# A nanobody at the surface of a Nocardia DUF6879 protein

The starting design is a nanobody that sets all three CDR loops against its target, a DUF6879 family protein from Nocardia. Every structure and binding change described here is a computed prediction, not a measurement.

Target: MKILQADEFLGLFEQCKESAFHIEVRDAYAVPDESEPFRRFLRNEEDDYEWFRDWLNIVNALGKRGAIMTRVRVVTEPHSDYHRWLLKTTKLNAEAGEDIRYLSRQMVDASKVPSDDWWIFDNHQVVFNLVDNEGRPAGGAATTDIQIVEHCRRVREQLWEMAIPYPEYFRSSAEGTDRP

Starting design: EVQLVESGGGLVQPGGSLRLSCAASGRTGTIFTMAWFRQAPGQEREFVAGINVNSGSTLYADSVRGRFTNSRDNSKNTLYLQMNSLRAEDTAVYYCAAGLWNVPGGLYSAALMNYWGQGTLVTVSS

Predicted structure:
């Protein structure tokens, strides 16, 4: 596997021709908990989402080239404050062109859920999201190994079929229905 | 490994200006973000300003928006913080930080930062 430089990883989105898929499996991924946008959410304050603009521009550019970006988020219910915040902000991802689905962890065999977040680009390359000893994001490791790529493609196929599209999931969730 | 060294702190009168510098060295090609945080005595470390090293996009805490400007010299791997219209409440130790990976967009929190400088003291006093 190759550890990517920052520009190499971001370049994969520019080089993407057909598809980019991301699986997110961490419930306890605490990286945004201290961020000002998350604190505004907890305080029920306005957010202009300026912090999200760079990512949304990447998604929009990829879609303009005719590529498709898809995502599955595996979440535990009842939702943490972090997941409630994600559910609210996912509207922006969807408007930018991501096709995002949510999968309740209680609805899937734990053995079918990967231990790490990862991307598949153009069905040929997998990038694993790395974490350091303290659980912080620490870059990505890329591989084109056929066995690893085929395994990740099968996992994507299985989870995508089970996952619920964001608009439907949001409407049925506590955030969308405001239910206790 | 990345090392960060801040400079430019000092004593300044209210309404004055200072420019802080943060020089990054080592394996800087893995850096996605750089940011300034500050910590006043008896307070939590707080976000001041951040920059996406690839896009150049910046983000500011509300308390400094319009007064502070974050910028980066790509050729020197140096982050700058231009601080204008300084107030007594800006008194703090200012820290440079760098993150290797950025959770969607410009999220800046201490928990996301992989490397920290030692800090430089800014005192705003009449």
């Amino acid at each position: 596997m190759k550890i990517l430089q920052a520009d190499e990883f971001l370049g994969l989105f520019e080089q993407c021709k057909e598809s980019a898929f991301h699986i997110e499996v961490r419930d306890a991924y605490a990286v945004p908990d201290e961020s000002e946008p998350f604190r505004r959410f907890l305080r029920n304050e306005e957010d202009d989402y300026e912090w999200f603009r760079d990512w949304l521009n990447i998604v929009n550019a990829l879609g303009k080239r005719g590529a498709i970006m898809t995502r599955v988020r595996v979440v535990t219910e009842p939702h943490s404050d972090y997941h409630r915040w994600l559910l609210k902000t996912t509207k922006l991802n969807a408007e930018a062109g991501e096709d995002i689905r949510y999968l309740s962890r209680q609805m899937v065999d734990a053995s079918k859920v990967p231990s790490d977040d990862w991307w598949i680009f153009d069905n040929h390359q997998v990038v694993f999201n790395l974490v350091d000893n303290e659980g912080r994001p620490a870059g990505g490791a890329a591989t084109t190994d056929i066995q690893i790529v085929e395994h990740c493609r099968r996992v994507r196929e299985q989870l995508w079929e089970m996952a619920i599209p964001y608009p439907e999931y949001f409407r049925s969730s506590a955030e969308g229905t405001d239910r206790p | 490994e990345v090392q960060l060294v801040e400079s430019g702190g000092g004593l300044v009168q209210p309404g004055g200006s200072l420019r802080l510098s943060c020089a990054a060295s080592g394996r800087t090609g893995t850096i996605f973000t750089m940011a300034w945080f500050r910590q006043a005595p008896g307070q939590e470390r707080e976000f001041v300003a951040g920059i996406n090293v690839n896009s150049g996009s910046t983000l500011y805490a509300d308390s400094v928006r319009g007064r502070f400007t974050n910028s980066r010299d790509n050729s020197k791997n140096t982050l700058y913080l231009q601080m204008n219209s300084l107030r007594a409440e800006d008194t703090a130790v200012y820290y440079c930080a760098a993150g290797l990976w950025n959770v969607p967009g410009g999220l800046y929190s201490a928990a996301l930062m992989n490397y920290w400088g030692q800090g430089t003291l800014v005192t705003v006093s009449s």

Residues are numbered sequentially along each chain, without an antibody scheme. In CDR1, G29 makes a backbone hydrogen bond with target A6. In CDR2, N52, S55 and S57 hydrogen-bond to target D54, while L59 rests against target E50 and W51. Framework D62 and R65 form salt bridges with target R40 and E50, respectively. CDR3 stretches across the target's aromatic W51, F52 and W85 and its loops around E34 and P137.

## CDR3 and the acidic loop

What do P104A/A110E do in CDR3? The variant scores far below the starting design. Binder P104 originally lies against target F52, and A110 grazes target E34. The variant cannot be placed reliably, so contacts cannot explain the drop.

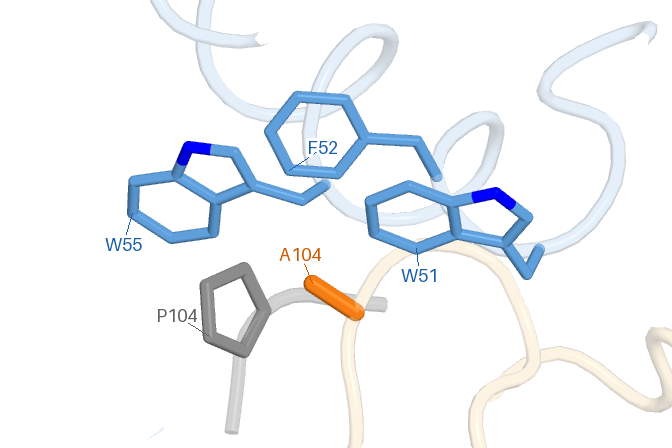
P104A overlaid on the earlier pose, with the old side chain gray, the new one orange, and target W51, F52 and W55 blue. In every panel, a dashed line is a polar contact in that particular model; the text follows the consensus of the predictions, so the two can differ.

How about P104D/A111R in the same loop? This pair is computed to be favorable and becomes the best design so far. Aspartate only brushes the target's aromatic rings, but arginine forms salt bridges with target D33 and E34, where alanine hardly reaches. Matching that acidic loop's charge plausibly helps, though this round cannot separate the substitutions.

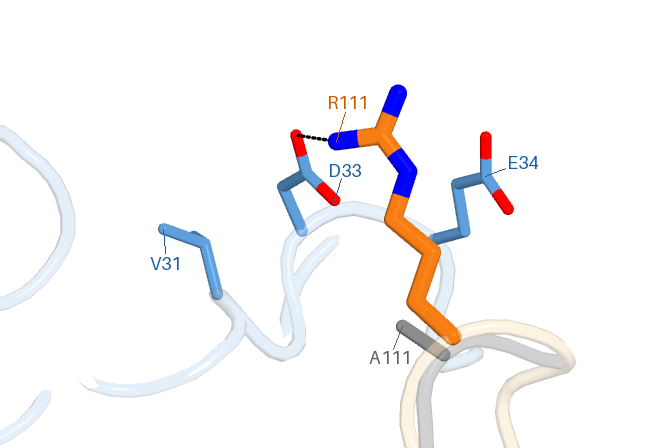
A111R beside target V31, D33 and E34.

What follows from D104M/R111K? The variant scores about level with the best design so far and is not kept. Methionine settles against target F52 and W55, while lysine keeps the bridge to target D33 but loses E34. A gain and a loss may cancel, or both may be small.

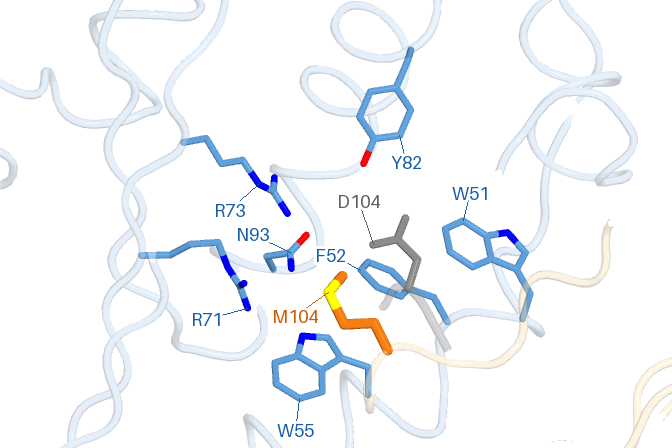
D104M among target residues including W51, F52 and W55.

## The target's helices

Does N54L in CDR2 change anything? It scores above the best design so far and is carried forward. Asparagine contacts target L10, whereas leucine covers A6, D7 and L10 on the same helix. A nonpolar side chain probably suits this partly hydrophobic patch, even though binder F32 loses its own contact with L10.

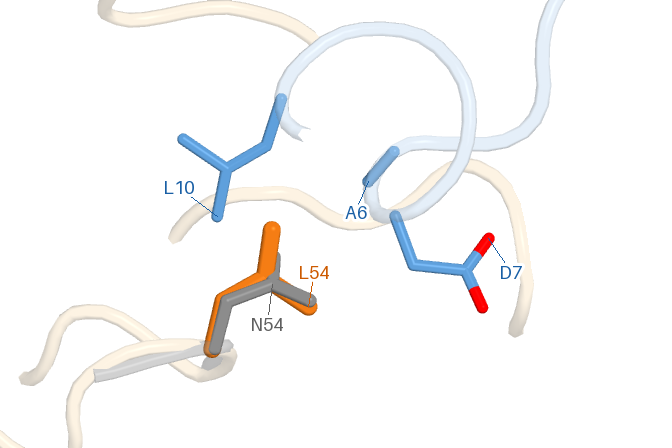
N54L beside target A6, D7 and L10.

What if D104P restores the original CDR3 residue? The change is computed to be neutral, so D104 stays. Proline lies against target F52 and W55 and removes a negative charge near target E24. Since this makes little difference, A111R probably supplied the earlier gain.

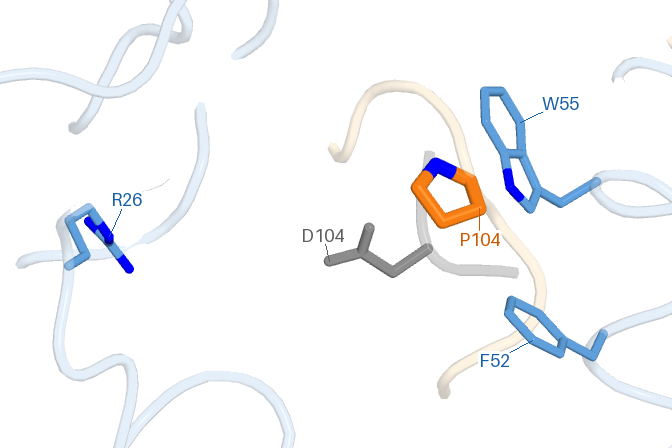
D104P with target R26, F52 and W55.

How does CDR3 take V103P/G106P? The pair scores about the same and is set aside. Position 103 still meets target W55, while position 106 trades a backbone hydrogen bond with target W51 for contact with W85. Binder W101 and L107 also shift contacts, so the loop appears to accommodate the prolines by rearranging.

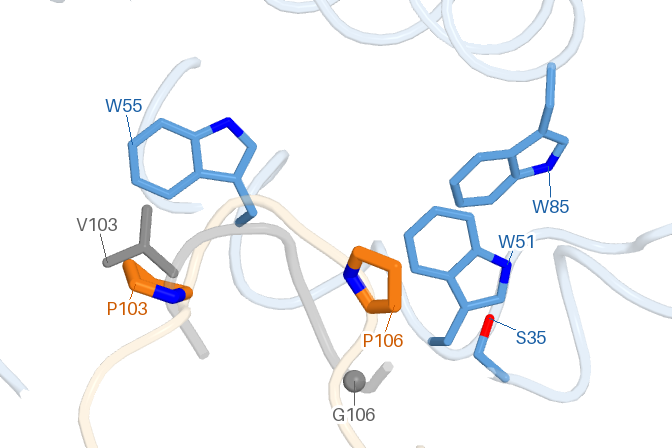
V103P/G106P near target W51, W55 and W85, with the old binder overlaid on the new pose.

And G29Y, over in CDR1? It is computed to be unfavorable, and glycine stays. Tyrosine preserves the backbone bond to target A6 and adds contact with Q5, so the contacts do not explain the loss. Perhaps the loop benefits from glycine's flexibility.

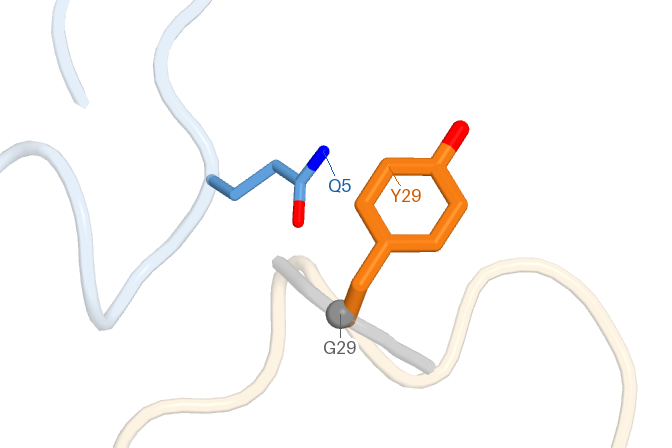
G29Y beside target Q5.

## Acidic patches facing CDR2 and CDR3

What happens with L59R/R111K? The pair scores below the best design so far and is dropped. Arginine at 59 keeps contact with target W51 but leaves E50 and bridges to E36, and binder R65 also loses its E50 bridge. Lysine again holds target D33 without E34. Because R111K was earlier part of a neutral pair, L59R is the likelier cause.

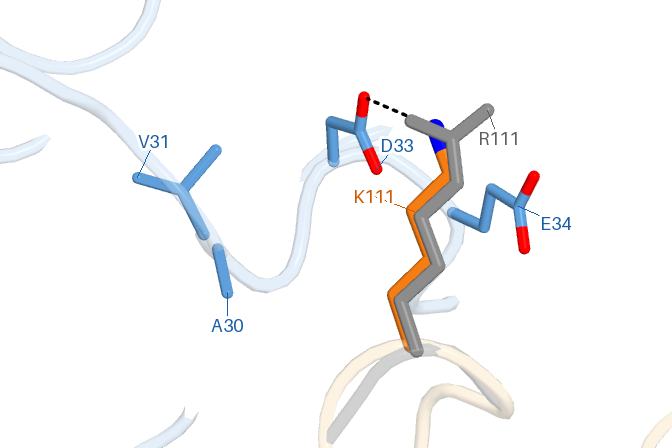
R111K beside target D33 and E34.

Where does R111G leave the design? It is computed to be unfavorable, so arginine remains. Glycine gives up the salt bridges to target D33 and E34 and merely skims R136. This single substitution supports the inference that a long, positive side chain suits the acidic loop.

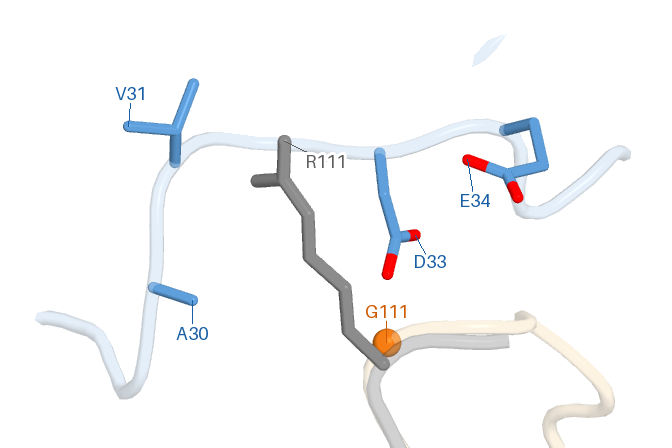
R111G with target A30, V31, D33 and E34.

How do S57K/L59K fare in CDR2? They score far below the best design so far and are discarded. Lysine at 57 replaces serine's hydrogen bond to target D54 with a salt bridge, but binder N52 and S55 lose their bonds to that aspartate. Lysine at 59 leaves target E50 and scarcely reaches W51. A new charge pair seems a poor exchange for a hydrogen-bond network and leucine's close fit.

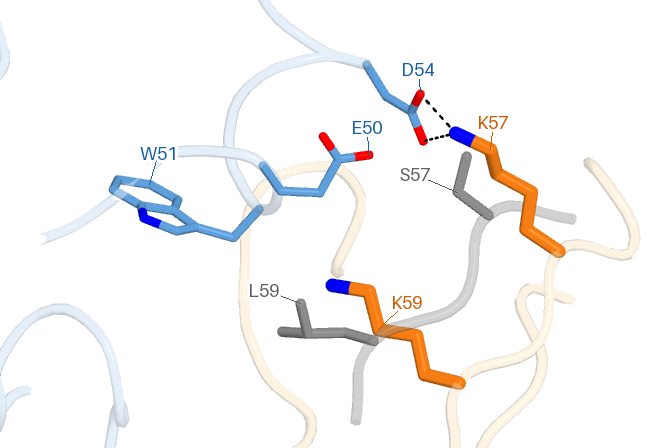
S57K/L59K with target E50, W51 and D54.

## CDR3 and the aromatic surface

What comes of G105R/G106P? The pair is computed to be favorable, and both are carried forward. Glycine 105 has no lasting partner, whereas arginine lies along target W51, W85 and L86 and hydrogen-bonds to T89. Proline rests against target W51 in place of glycine's backbone bond. Arginine's long hydrocarbon stem and polar tip may outweigh its nearness to positive target R73, and proline may steady the loop, but neither is tested alone.

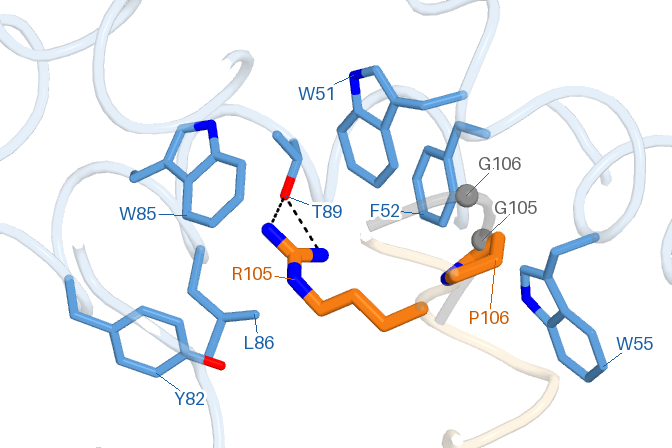
G105R/G106P among target residues including W51, W85, L86 and T89.

What do the tyrosines of N102Y/D104Y bring? The variant scores below the best design so far and is not kept. Position 102 loses its contact with target P137. In the current pose, binder D104 meets target W55 and W119 and forms a salt bridge with R71, while tyrosine retains only W55. Either loss could account for the result.

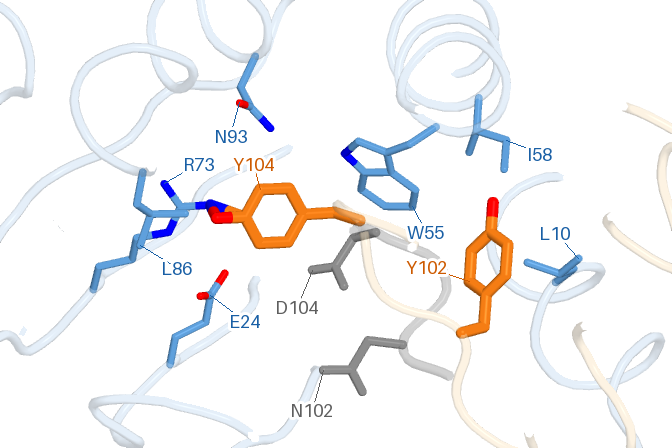
N102Y/D104Y near target residues including E24, W55 and R73.

Do F32W/P106V, in CDR1 and CDR3, shift the balance? They are computed to be neutral and are left behind. Tryptophan leans on target A6 and L10, where phenylalanine only grazes A6, while valine loosens proline's contact with target W51. The effects may offset each other.

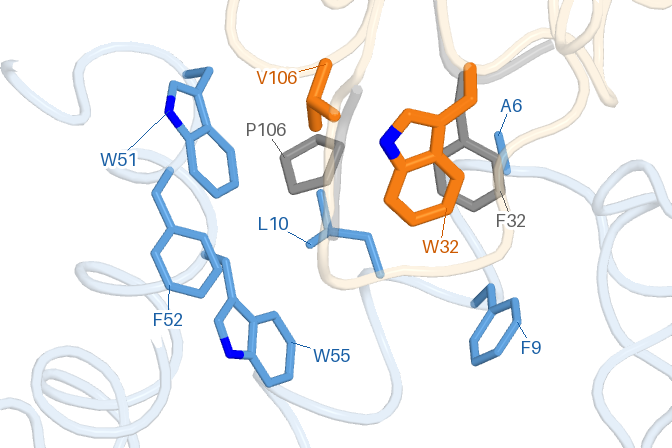
F32W/P106V with target residues including A6, L10 and W51.

## Around the aromatic surface

What about L100P/V103P in CDR3? This pair is computed to be unfavorable and is dropped. Proline at 100 keeps contact with target A138 and adds a backbone bond to G139, while position 103 moves from target F13 and W55 to F9 and L10. Binder R105, L107 and N114 lose contacts with target W85, P37 and P137, respectively, suggesting a cost spread along the loop.

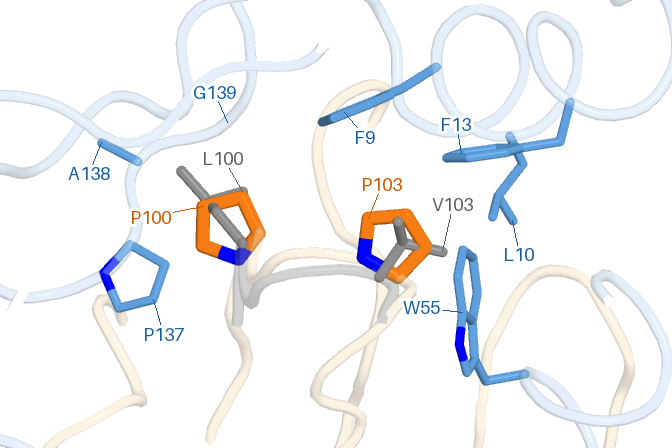
L100P/V103P near target residues including F9, F13, W55 and G139.

How does the interface respond to L59W/S109H? The variant scores far below the best design so far and is discarded. Both residues keep their partners and gain hydrogen bonds, tryptophan to target E50's backbone and histidine to target E34. Meanwhile binder R105 loses target W85, and L107 loses target P37. The larger rings may displace CDR3, though the contacts do not fully explain so large a drop.

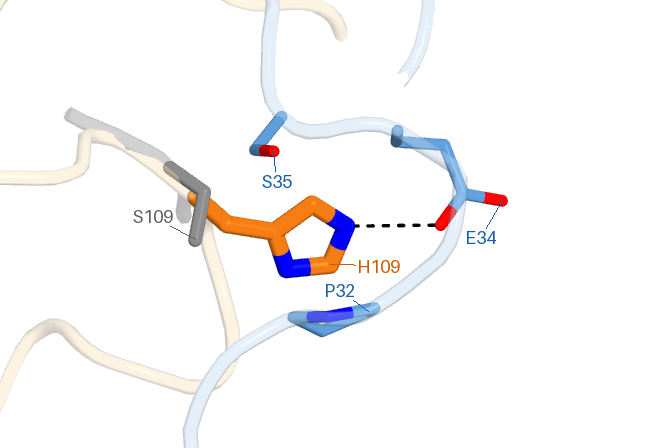
S109H beside target P32, E34 and S35.

And what of V103Y/L112K in CDR3? They score about level with the best design so far and are not adopted. Tyrosine keeps target W55 and exchanges F13 for L10 and I58, apparently a comparable hydrophobic surface. Position 112 only skirts the target with either side chain.

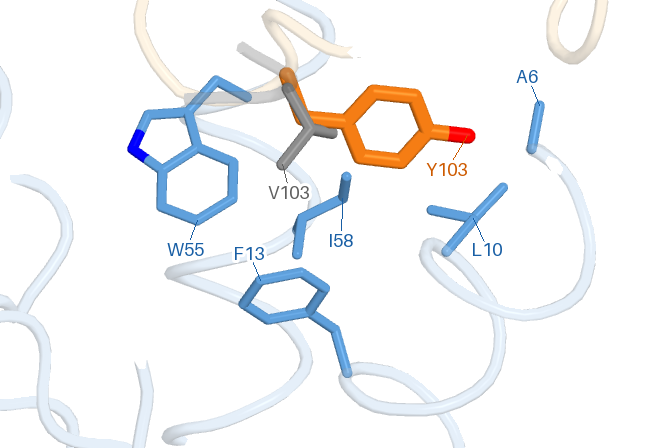
V103Y among target residues including L10, F13, W55 and I58.

## The whole interface

The best design overall carries N54L/P104D/G105R/G106P/A111R. It scores far above the start, and its interface is predicted with confidence.

Final design: EVQLVESGGGLVQPGGSLRLSCAASGRTGTIFTMAWFRQAPGQEREFVAGINVLSGSTLYADSVRGRFTNSRDNSKNTLYLQMNSLRAEDTAVYYCAAGLWNVDRPLYSARLMNYWGQGTLVTVSS

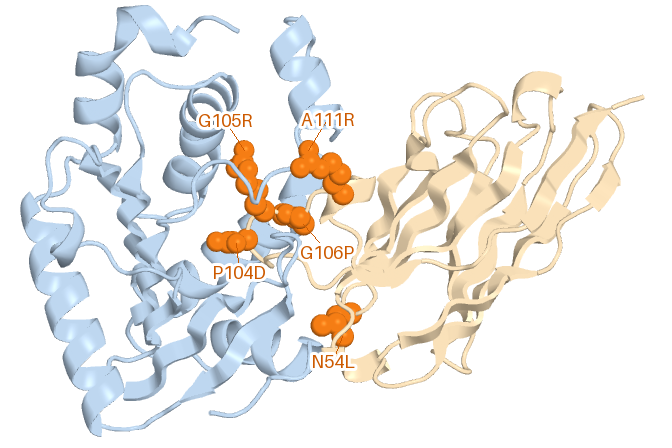
The final complex, with the target pale blue, the binder pale orange and the side chains that differ from the start as orange spheres.

So what does this target want from a binder? The predictions favor leucine at binder position 54 against the target's A6–L10 helix, and arginine at 105 together with proline at 106 on the surface around target W51. They also favor arginine at 111 beside the acidic loop, although in the final pose it rests against target E34 without its earlier salt bridges. These build on small polar residues at 52, 55 and 57 around target D54, leucine at 59 and glycine at 29. Binder positions 103 and 104 tolerate some variety, depending on their neighbors.

The predictions disfavor stripping the side chain from 111, placing tyrosine at 29 or at both 102 and 104, and the pairs P104A/A110E and L100P/V103P. Every variant with a charged or bulky replacement for binder L59 also scores lower, though each carries a second substitution. Across these rounds, a new contact is best judged alongside the existing contacts it disturbs.